# A nanobody against a Streptomyces GAF domain

The target was a GAF domain-containing protein from Streptomyces, possibly represented here by just one domain. The binding site combined flexible-looking loops, hydrophobic side chains from helices and strands, and an arginine-bearing edge.

Target sequence: MPTFNPASGLHDTPEDPDLARRKELLPHLGLADGPVPQFDALARSLATAASELVGHQHLGTMVNIIQDDQHFVGLCLPAPTGGASQADTPATTSMRRMPLSEGWCVHTLHRRRALPLDDVHAMPRWSGNGAISRLRVQSYLGVPLIHRSTGVALGTICAISTVQNTWGRAGVELIKKFGEQGLDLIDHIAAEHQQTQRHVPEHPTPAGIPAPAADQRHAIGTNY

Starting nanobody (VHH): QVQLVESVGGLVQPGDSLRLSCAASGPTSYVRATAWFRQVPGKEREFVSHISWDGNTGYADSVEGRFTISRDSAKRTVYLQMNTLAPEDTAAYYCAAANMFARNLRDPEEYDSWGQGTLVTVSS

The predicted pose of the binder on its target:
């Protein structure tokens, strides 16, 4: 499938054969809801490691769950210069959503292998992407998150940069390592989610029949 | 693409006030900051003020205390209130927007979208 539509000047989104299965699976994994603090922490760890690898901090990192759009359940924005230590708050909900037509994560998902792009302009199939003009992205490094027990592609872990980079073997090894950590975290979240579905959080007092244990939906791992 | 349209500027006297607005359209959800820059012919663009998506603001030393940047998110509009205007404030004023990956919000190179500019003249 071509990645660029000459008639519109926009790249095409590849086919997604796992989409229906992914949509059905995600709620059972506890991944149907908003961002997860543990995924933001993983994104920060990737940003640190990737910045050391490339020697600069012009990087954004994401854990991306892909359905009808891209949902950055983990996100680390580049640190601002010249600001206070807490100048940036966590990204808002609106910054965590991106249309499927932007970025390269849909291609990483489709190919089911790591995708290192040192220069997004180097080949026509990667250029003509809205992320280049809208976000000034120059390089990309991503790896798919293939759910271990089902083989369903869930999304990606990736880094983008506003400068070109030589990712090399070290970059590919780095992103694969974080892919495995992402899958470990997904398995952990799924296990906690399944336990929450079966357990009452506390016992009632002996004096009376308690209010529902699911009071105000204090779900583990999905509620900030 | 984010499009930005500045209000009409004006000719004012020293000491006067003027309020500029910048109306945004398009995909503004990933805008990290909106800023005002100004340019005197023959000189480089100068940072004036920014407002970040979280409400943090910054000002150039030359305007701090006199200018105030603010935002009405419902109207997708950013304002620059310019008080105690002086002839040195005469310039073309530009609104600009930077995406979520921008770092240095005082650097015009970090801004992806620009308005057409509006002239403010403070008579000498």

Residues were numbered sequentially along each chain, not by an antibody scheme. Every structure and every effect on binding came from a model's predictions, and none was measured. Each step mutated the nanobody and compared the variant with the parent, the best design up to that point.

## CDR2 and CDR3 along the target's loops

Step 1 changed Asp54 to Tyr in CDR2, where the aspartate only grazed the target's Thr89. The variant came out behind in the prediction, and the model could not place it reliably. The old contact was too slight to explain this, though a large aromatic ring may have been hard to accommodate beside the loop.

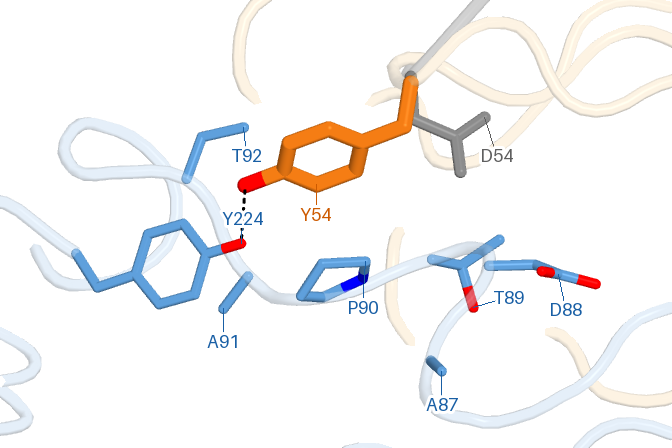
Asp54 to Tyr near the target's Asp88, Thr89 and Pro90, with the old side chain gray, the new one orange and target residues blue. In every panel, a dashed line is a polar contact in that particular model; the description keeps to bonds found in a majority of the models.

Step 2 changed Arg103 to Glu in CDR3. The arginine lay against the target's Gln57, Pro78 and Thr81 and hydrogen-bonded to the Ala79 backbone, while its own backbone paired with that of Thr81. Predicted affinity decreased, and no dependable pose emerged. Glutamate is shorter and cannot donate a side-chain hydrogen bond to a backbone carbonyl, so it probably could not hold this loop as arginine had.

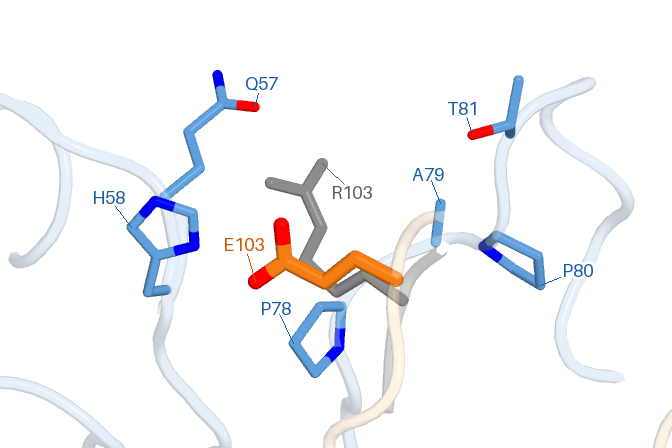
Arg103 to Glu beside the target's Gln57, Pro78, Ala79 and Thr81.

Step 3 combined Arg103 to Asn with Tyr30 to Glu, replacing the same arginine and a CDR1 ring that rested on the target's Arg134 and Leu135. The pair was predicted to impair binding and left the pose uncertain. Asparagine lacks arginine's reach, and glutamate would bring a charge next to a leucine, so either could have been responsible. The starting design remained the parent.

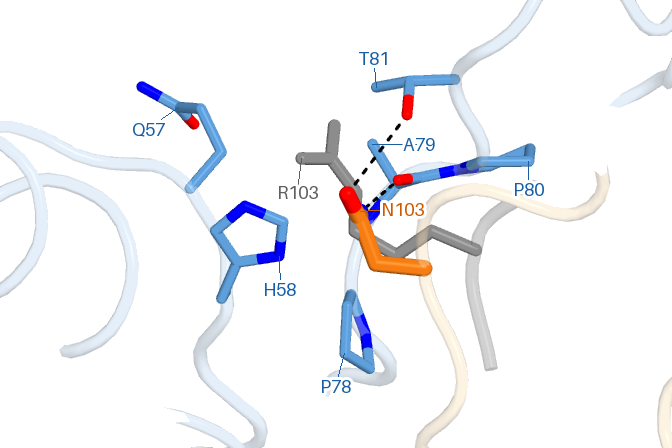
Arg103 to Asn, shown with the target's Gln57 and Pro78 through Thr81.

## The hydrophobic surface around the target's Leu135

Step 4 changed Phe101 to Leu in CDR3. The phenylalanine sat among the target's Gly60, Leu77, Pro78, Leu135 and Ile160. Predicted affinity increased, and this variant became the parent. Leucine kept Pro78, Leu135 and Ile160, gave up Gly60 and Leu77, and reached Thr162. A smaller, branched side chain may have settled more easily into this pocket while keeping it nonpolar.

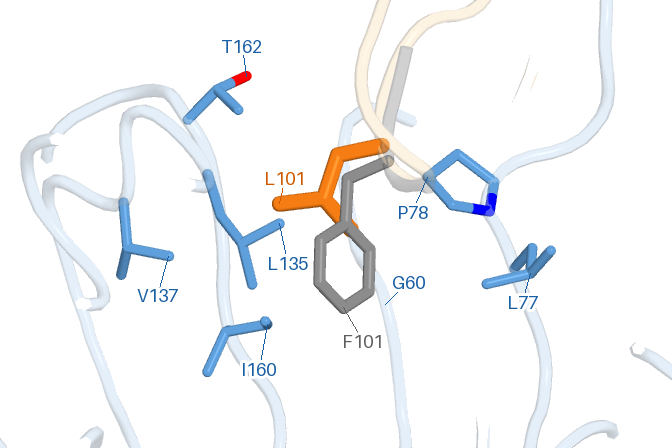
Phe101 to Leu among the target's Pro78, Leu135, Ile160 and Thr162.

Step 5 paired Tyr30 to Phe with Leu101 to Phe. In this parent, Tyr30 touched the target's Met98, Arg134 and Leu135 and hydrogen-bonded to the Arg97 backbone, while Leu101 filled the pocket just described. The prediction was about level, so the parent stayed.

The pose did shift, however. Phe30 met the target's Met62, Phe72, Leu75, Met98 and Leu135 and formed a backbone hydrogen bond with Met95. Phe101 left Leu135 and gained His58, Leu59 and Ser161. The pocket could apparently take a ring in this altered arrangement, so leucine's advantage may have depended on its surroundings.

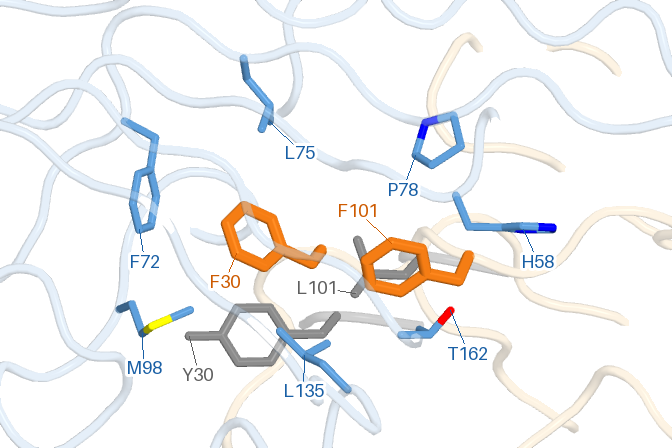
Leu101 to Phe and Tyr30 to Phe, with the target's His58, Phe72, Pro78, Met98 and Leu135.

## CDR1 beside the target's Arg134

Step 6 changed Pro27 to Leu, replacing a proline that leaned on the target's Arg134. Predicted affinity was essentially unchanged, and the mutation was not kept. Leucine leaned on the same arginine, and the binder's Met100 picked up the target's Met95. Trading one nonpolar contact for another seemed to offer little beside a charged residue.

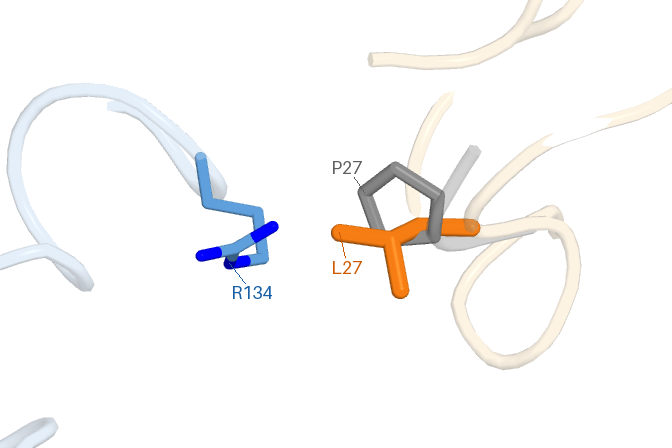
Pro27 to Leu next to the target's Arg134.

Step 7 changed Pro27 to Asp, at the same contact with Arg134. This variant came out ahead in the prediction and became the parent. Aspartate formed a salt bridge with the arginine. Elsewhere, the binder's Ser29 and Arg103 lost their packing against the target's Ser94 and Thr81, respectively. Met100 again reached Met95, but that had brought no benefit in step 6, leaving the charge pair as the likelier explanation.

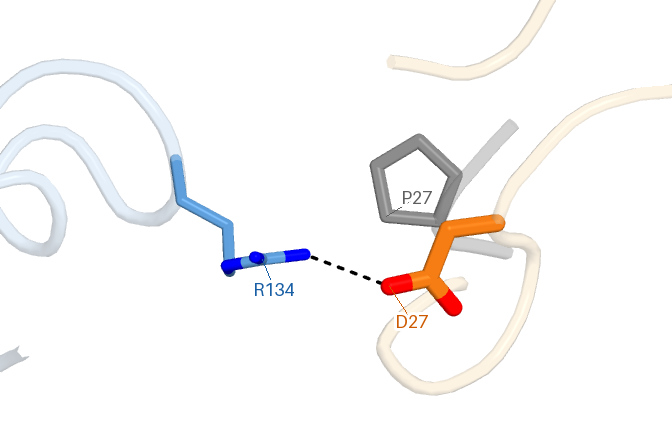
Pro27 to Asp next to the target's Arg134.

Step 8 made Tyr30 to Phe alone. The tyrosine now lay on the target's Met95, Arg134 and Leu135, still hydrogen-bonded to the Arg97 backbone. By the model, the variant was about as likely to bind as the parent, which was retained. Phenylalanine lost the hydrogen bond but kept the other partners and added packing with Arg97 and Met98. The hydroxyl appeared dispensable, perhaps because the extra packing compensated.

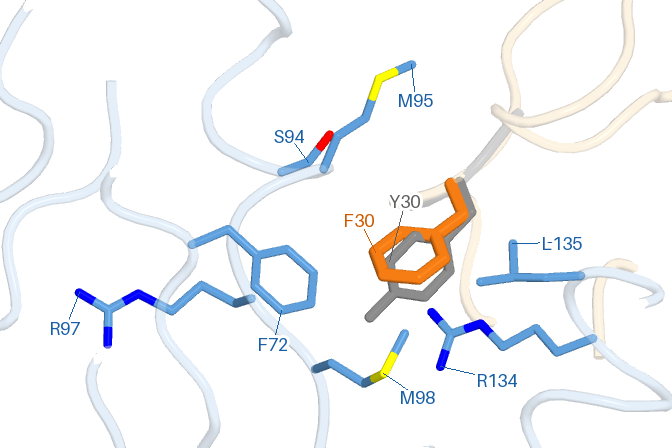
Tyr30 to Phe among the target's Met95, Arg97, Met98, Arg134 and Leu135.

## The target's stretch from Leu77 to Met95

Step 9 combined Arg32 to Ala with Asn104 to Thr. Arg32, in CDR1, lay against the target's Leu77 and hydrogen-bonded to the Pro78 backbone, whereas Asn104, in CDR3, merely brushed Thr81. Predicted affinity decreased sharply.

The nanobody moved, bringing Ala32 against the target's Pro90 and leaving Thr104 only loosely engaged. The binder's Tyr30 lost Met95 and its bond to Arg97, and Arg103 lost its backbone pairing with Thr81. Removing Arg32 plausibly released an anchor, although neither mutation was tested separately.

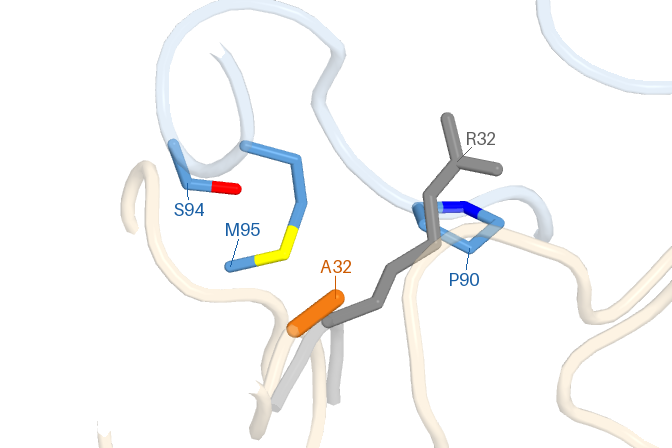
Arg32 to Ala near the target's Pro90, Ser94 and Met95, with the old binder laid onto the new pose.

Step 10 changed Ser29 to Ala in CDR1, where the serine hydrogen-bonded through its backbone to the target's Ser94. The prediction hardly moved, and the parent stayed. Alanine made the same bond, which probably explained the tolerance, since a backbone interaction needs no side-chain hydroxyl.

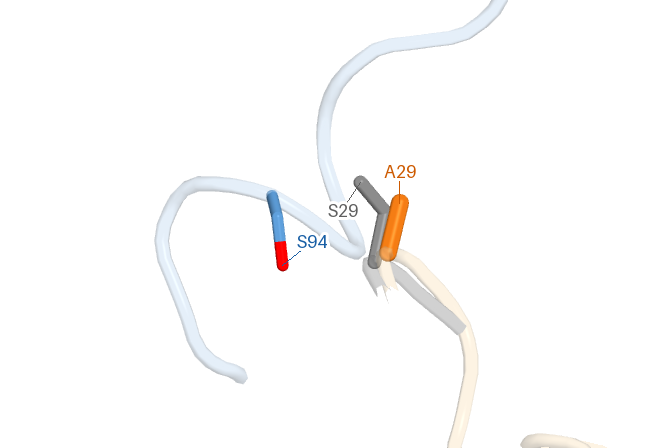
Ser29 to Ala beside the target's Ser94.

Step 11 combined Ser29 to Phe, at that same contact, with Asn56 to Arg, replacing a CDR2 residue that rested on the target's Ser85. The variant was much less likely to bind, by the model, and had no trustworthy pose. Both mutations added bulk where smaller residues met the target, so crowding was possible at either site.

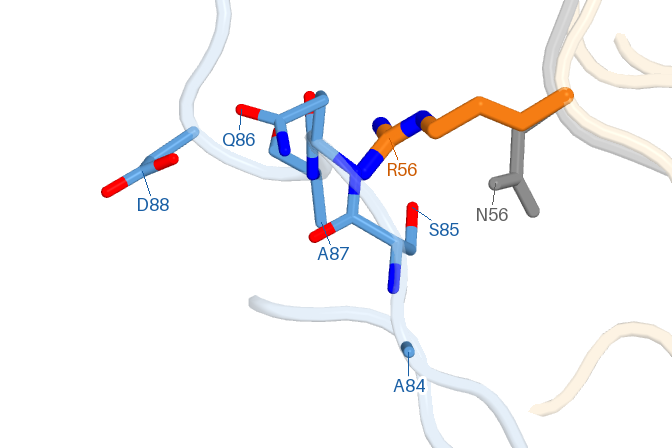
Asn56 to Arg near the target's Ala84, Ser85 and Gln86, with the variant laid onto the earlier design's pose.

Step 12 made two CDR3 mutations, Met100 to Tyr and Arg103 to Leu. Met100 nestled against the target's Leu77, Met95 and Leu135. Arg103 touched Gln57, His58 and Pro78 and held its bonds to Ala79 and Thr81. The variant fell far behind in the prediction, with no convincing placement. A rigid tyrosine may have fitted poorly where flexible methionine had sat, and leucine's side chain cannot hydrogen-bond, but the two effects could not be separated. The design from step 7 remained the parent.

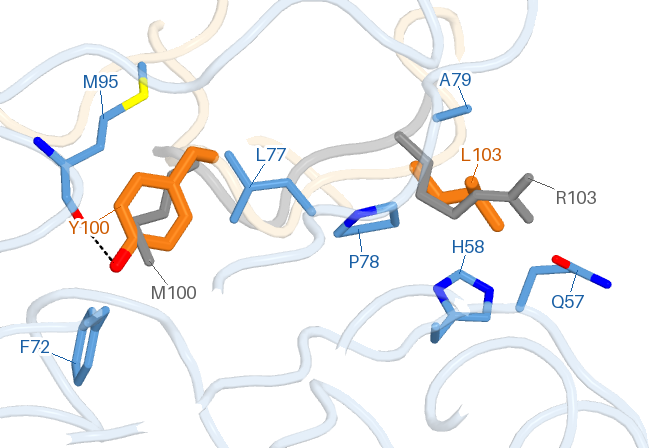
Arg103 to Leu and Met100 to Tyr, with the target's Gln57, Leu77, Pro78, Ala79 and Met95.

## The rim at the target's Arg136 and the patch at Met95

Step 13 paired Asp54 to Asn with Glu109 to Asp. Asp54 skimmed the target's Ser85, Gln86 and Thr89, and Glu109, in CDR3, hydrogen-bonded through its backbone to Arg136. Predicted affinity held steady, and neither mutation was kept. Asn54 still skimmed Thr89, and Asp109 preserved the backbone bond. These conservative swaps probably disturbed little because neither side chain had a strong interaction to lose.

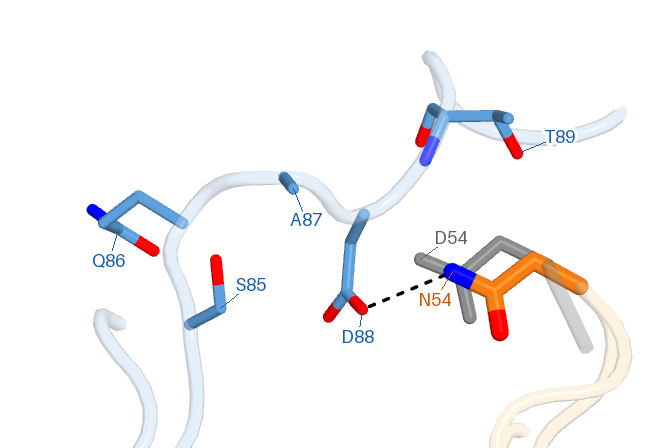
Asp54 to Asn along the target's Ser85 through Thr89.

Step 14 combined Tyr30 to Phe with Glu110 to Gly. Tyr30 had the contacts described in step 8, while Glu110, in CDR3, lay at the very fringe of the target's Arg136. The pair was predicted to improve binding, and the variant became the parent.

Phe30 packed against the target's Met95, Met98, Arg134 and Leu135, and Gly110 stayed marginal. The binder's Ser29 and Leu105 gained packing with Ser94 and Pro80, respectively, while its Asp112 lost a salt bridge to Arg136. Because Phe30 alone had been neutral in the same parent, the gain probably involved Gly110, alone or in combination. Glycine may have relaxed CDR3, but the contacts gave no clear explanation.

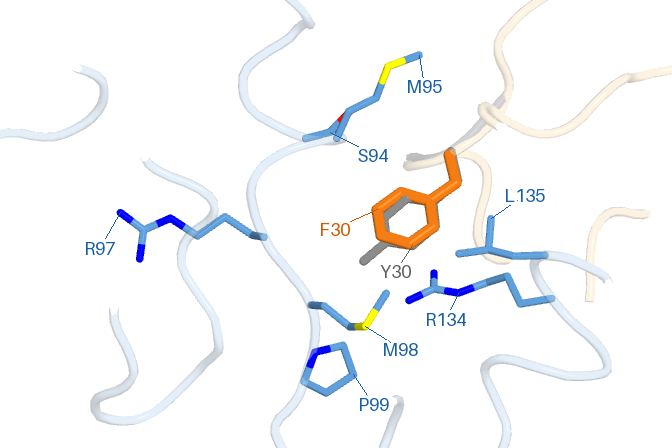
Tyr30 to Phe with the target's Met95, Met98, Arg134 and Leu135.

Step 15 changed Phe30 to Met, replacing the ring that spanned the target's Met95, Met98, Arg134 and Leu135. Predicted affinity decreased, and the parent was retained. Methionine kept the nonpolar partners but lost Arg134, and the binder's Asp54 slipped off Thr89 as Trp53 gained Leu77. A flat ring probably covered this patch better than a narrow, flexible chain.

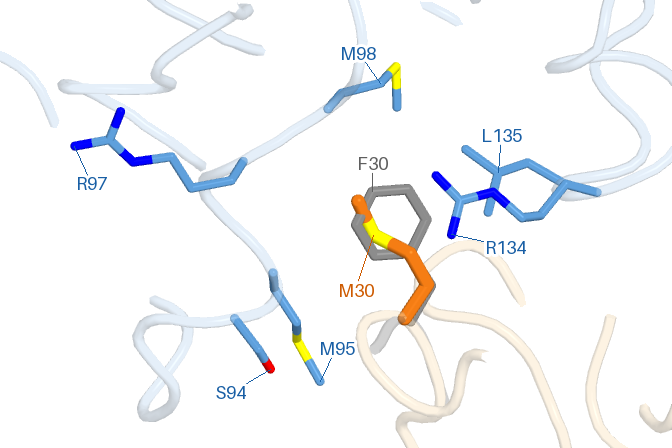
Phe30 to Met with the target's Met95, Met98, Arg134 and Leu135.

## What the predictions favored

The best design came from step 14 and carried Pro27 to Asp, Tyr30 to Phe, Phe101 to Leu and Glu110 to Gly. It came out far ahead of the start in the prediction, although its modelled interface was only moderately confident.

Final nanobody: QVQLVESVGGLVQPGDSLRLSCAASGDTSFVRATAWFRQVPGKEREFVSHISWDGNTGYADSVEGRFTISRDSAKRTVYLQMNTLAPEDTAAYYCAAANMLARNLRDPEGYDSWGQGTLVTVSS

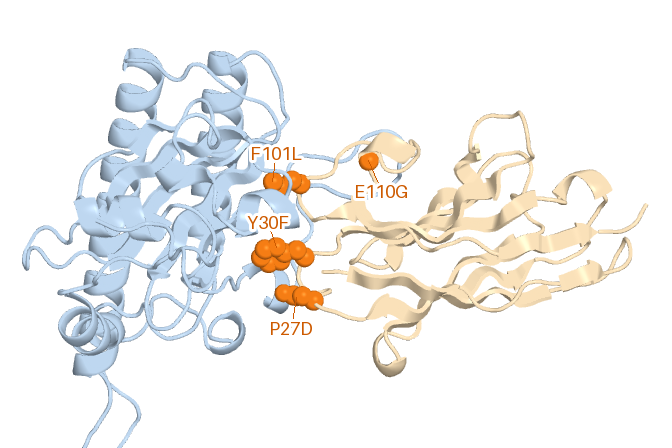
The final complex, with the target pale blue, the binder pale orange and the side chains that differ from the start as orange spheres.

The predictions favored a nonpolar center around the target's Leu135, covered by an aromatic ring at binder position 30 and leucine at 101. The best design also kept Met100 there and Trp53 against the target's Thr89 to Thr92 loop, though neither was probed alone. Around this center, the model preferred aspartate at 27, facing the target's Arg134, and tolerated glycine at 110, which accompanied a gain.

The binder's Arg32 and Arg103 hydrogen-bonded to the target's backbone at Pro78 and Ala79, and every variant lacking either fell behind in the prediction, although only Arg103 to Glu was tested alone. The predictions therefore favored keeping both arginines and avoiding tyrosine at 54 and methionine at 30. With less certainty, because these came from paired mutations, they also argued against a charge at 30 and added bulk at 29, 56 or 100.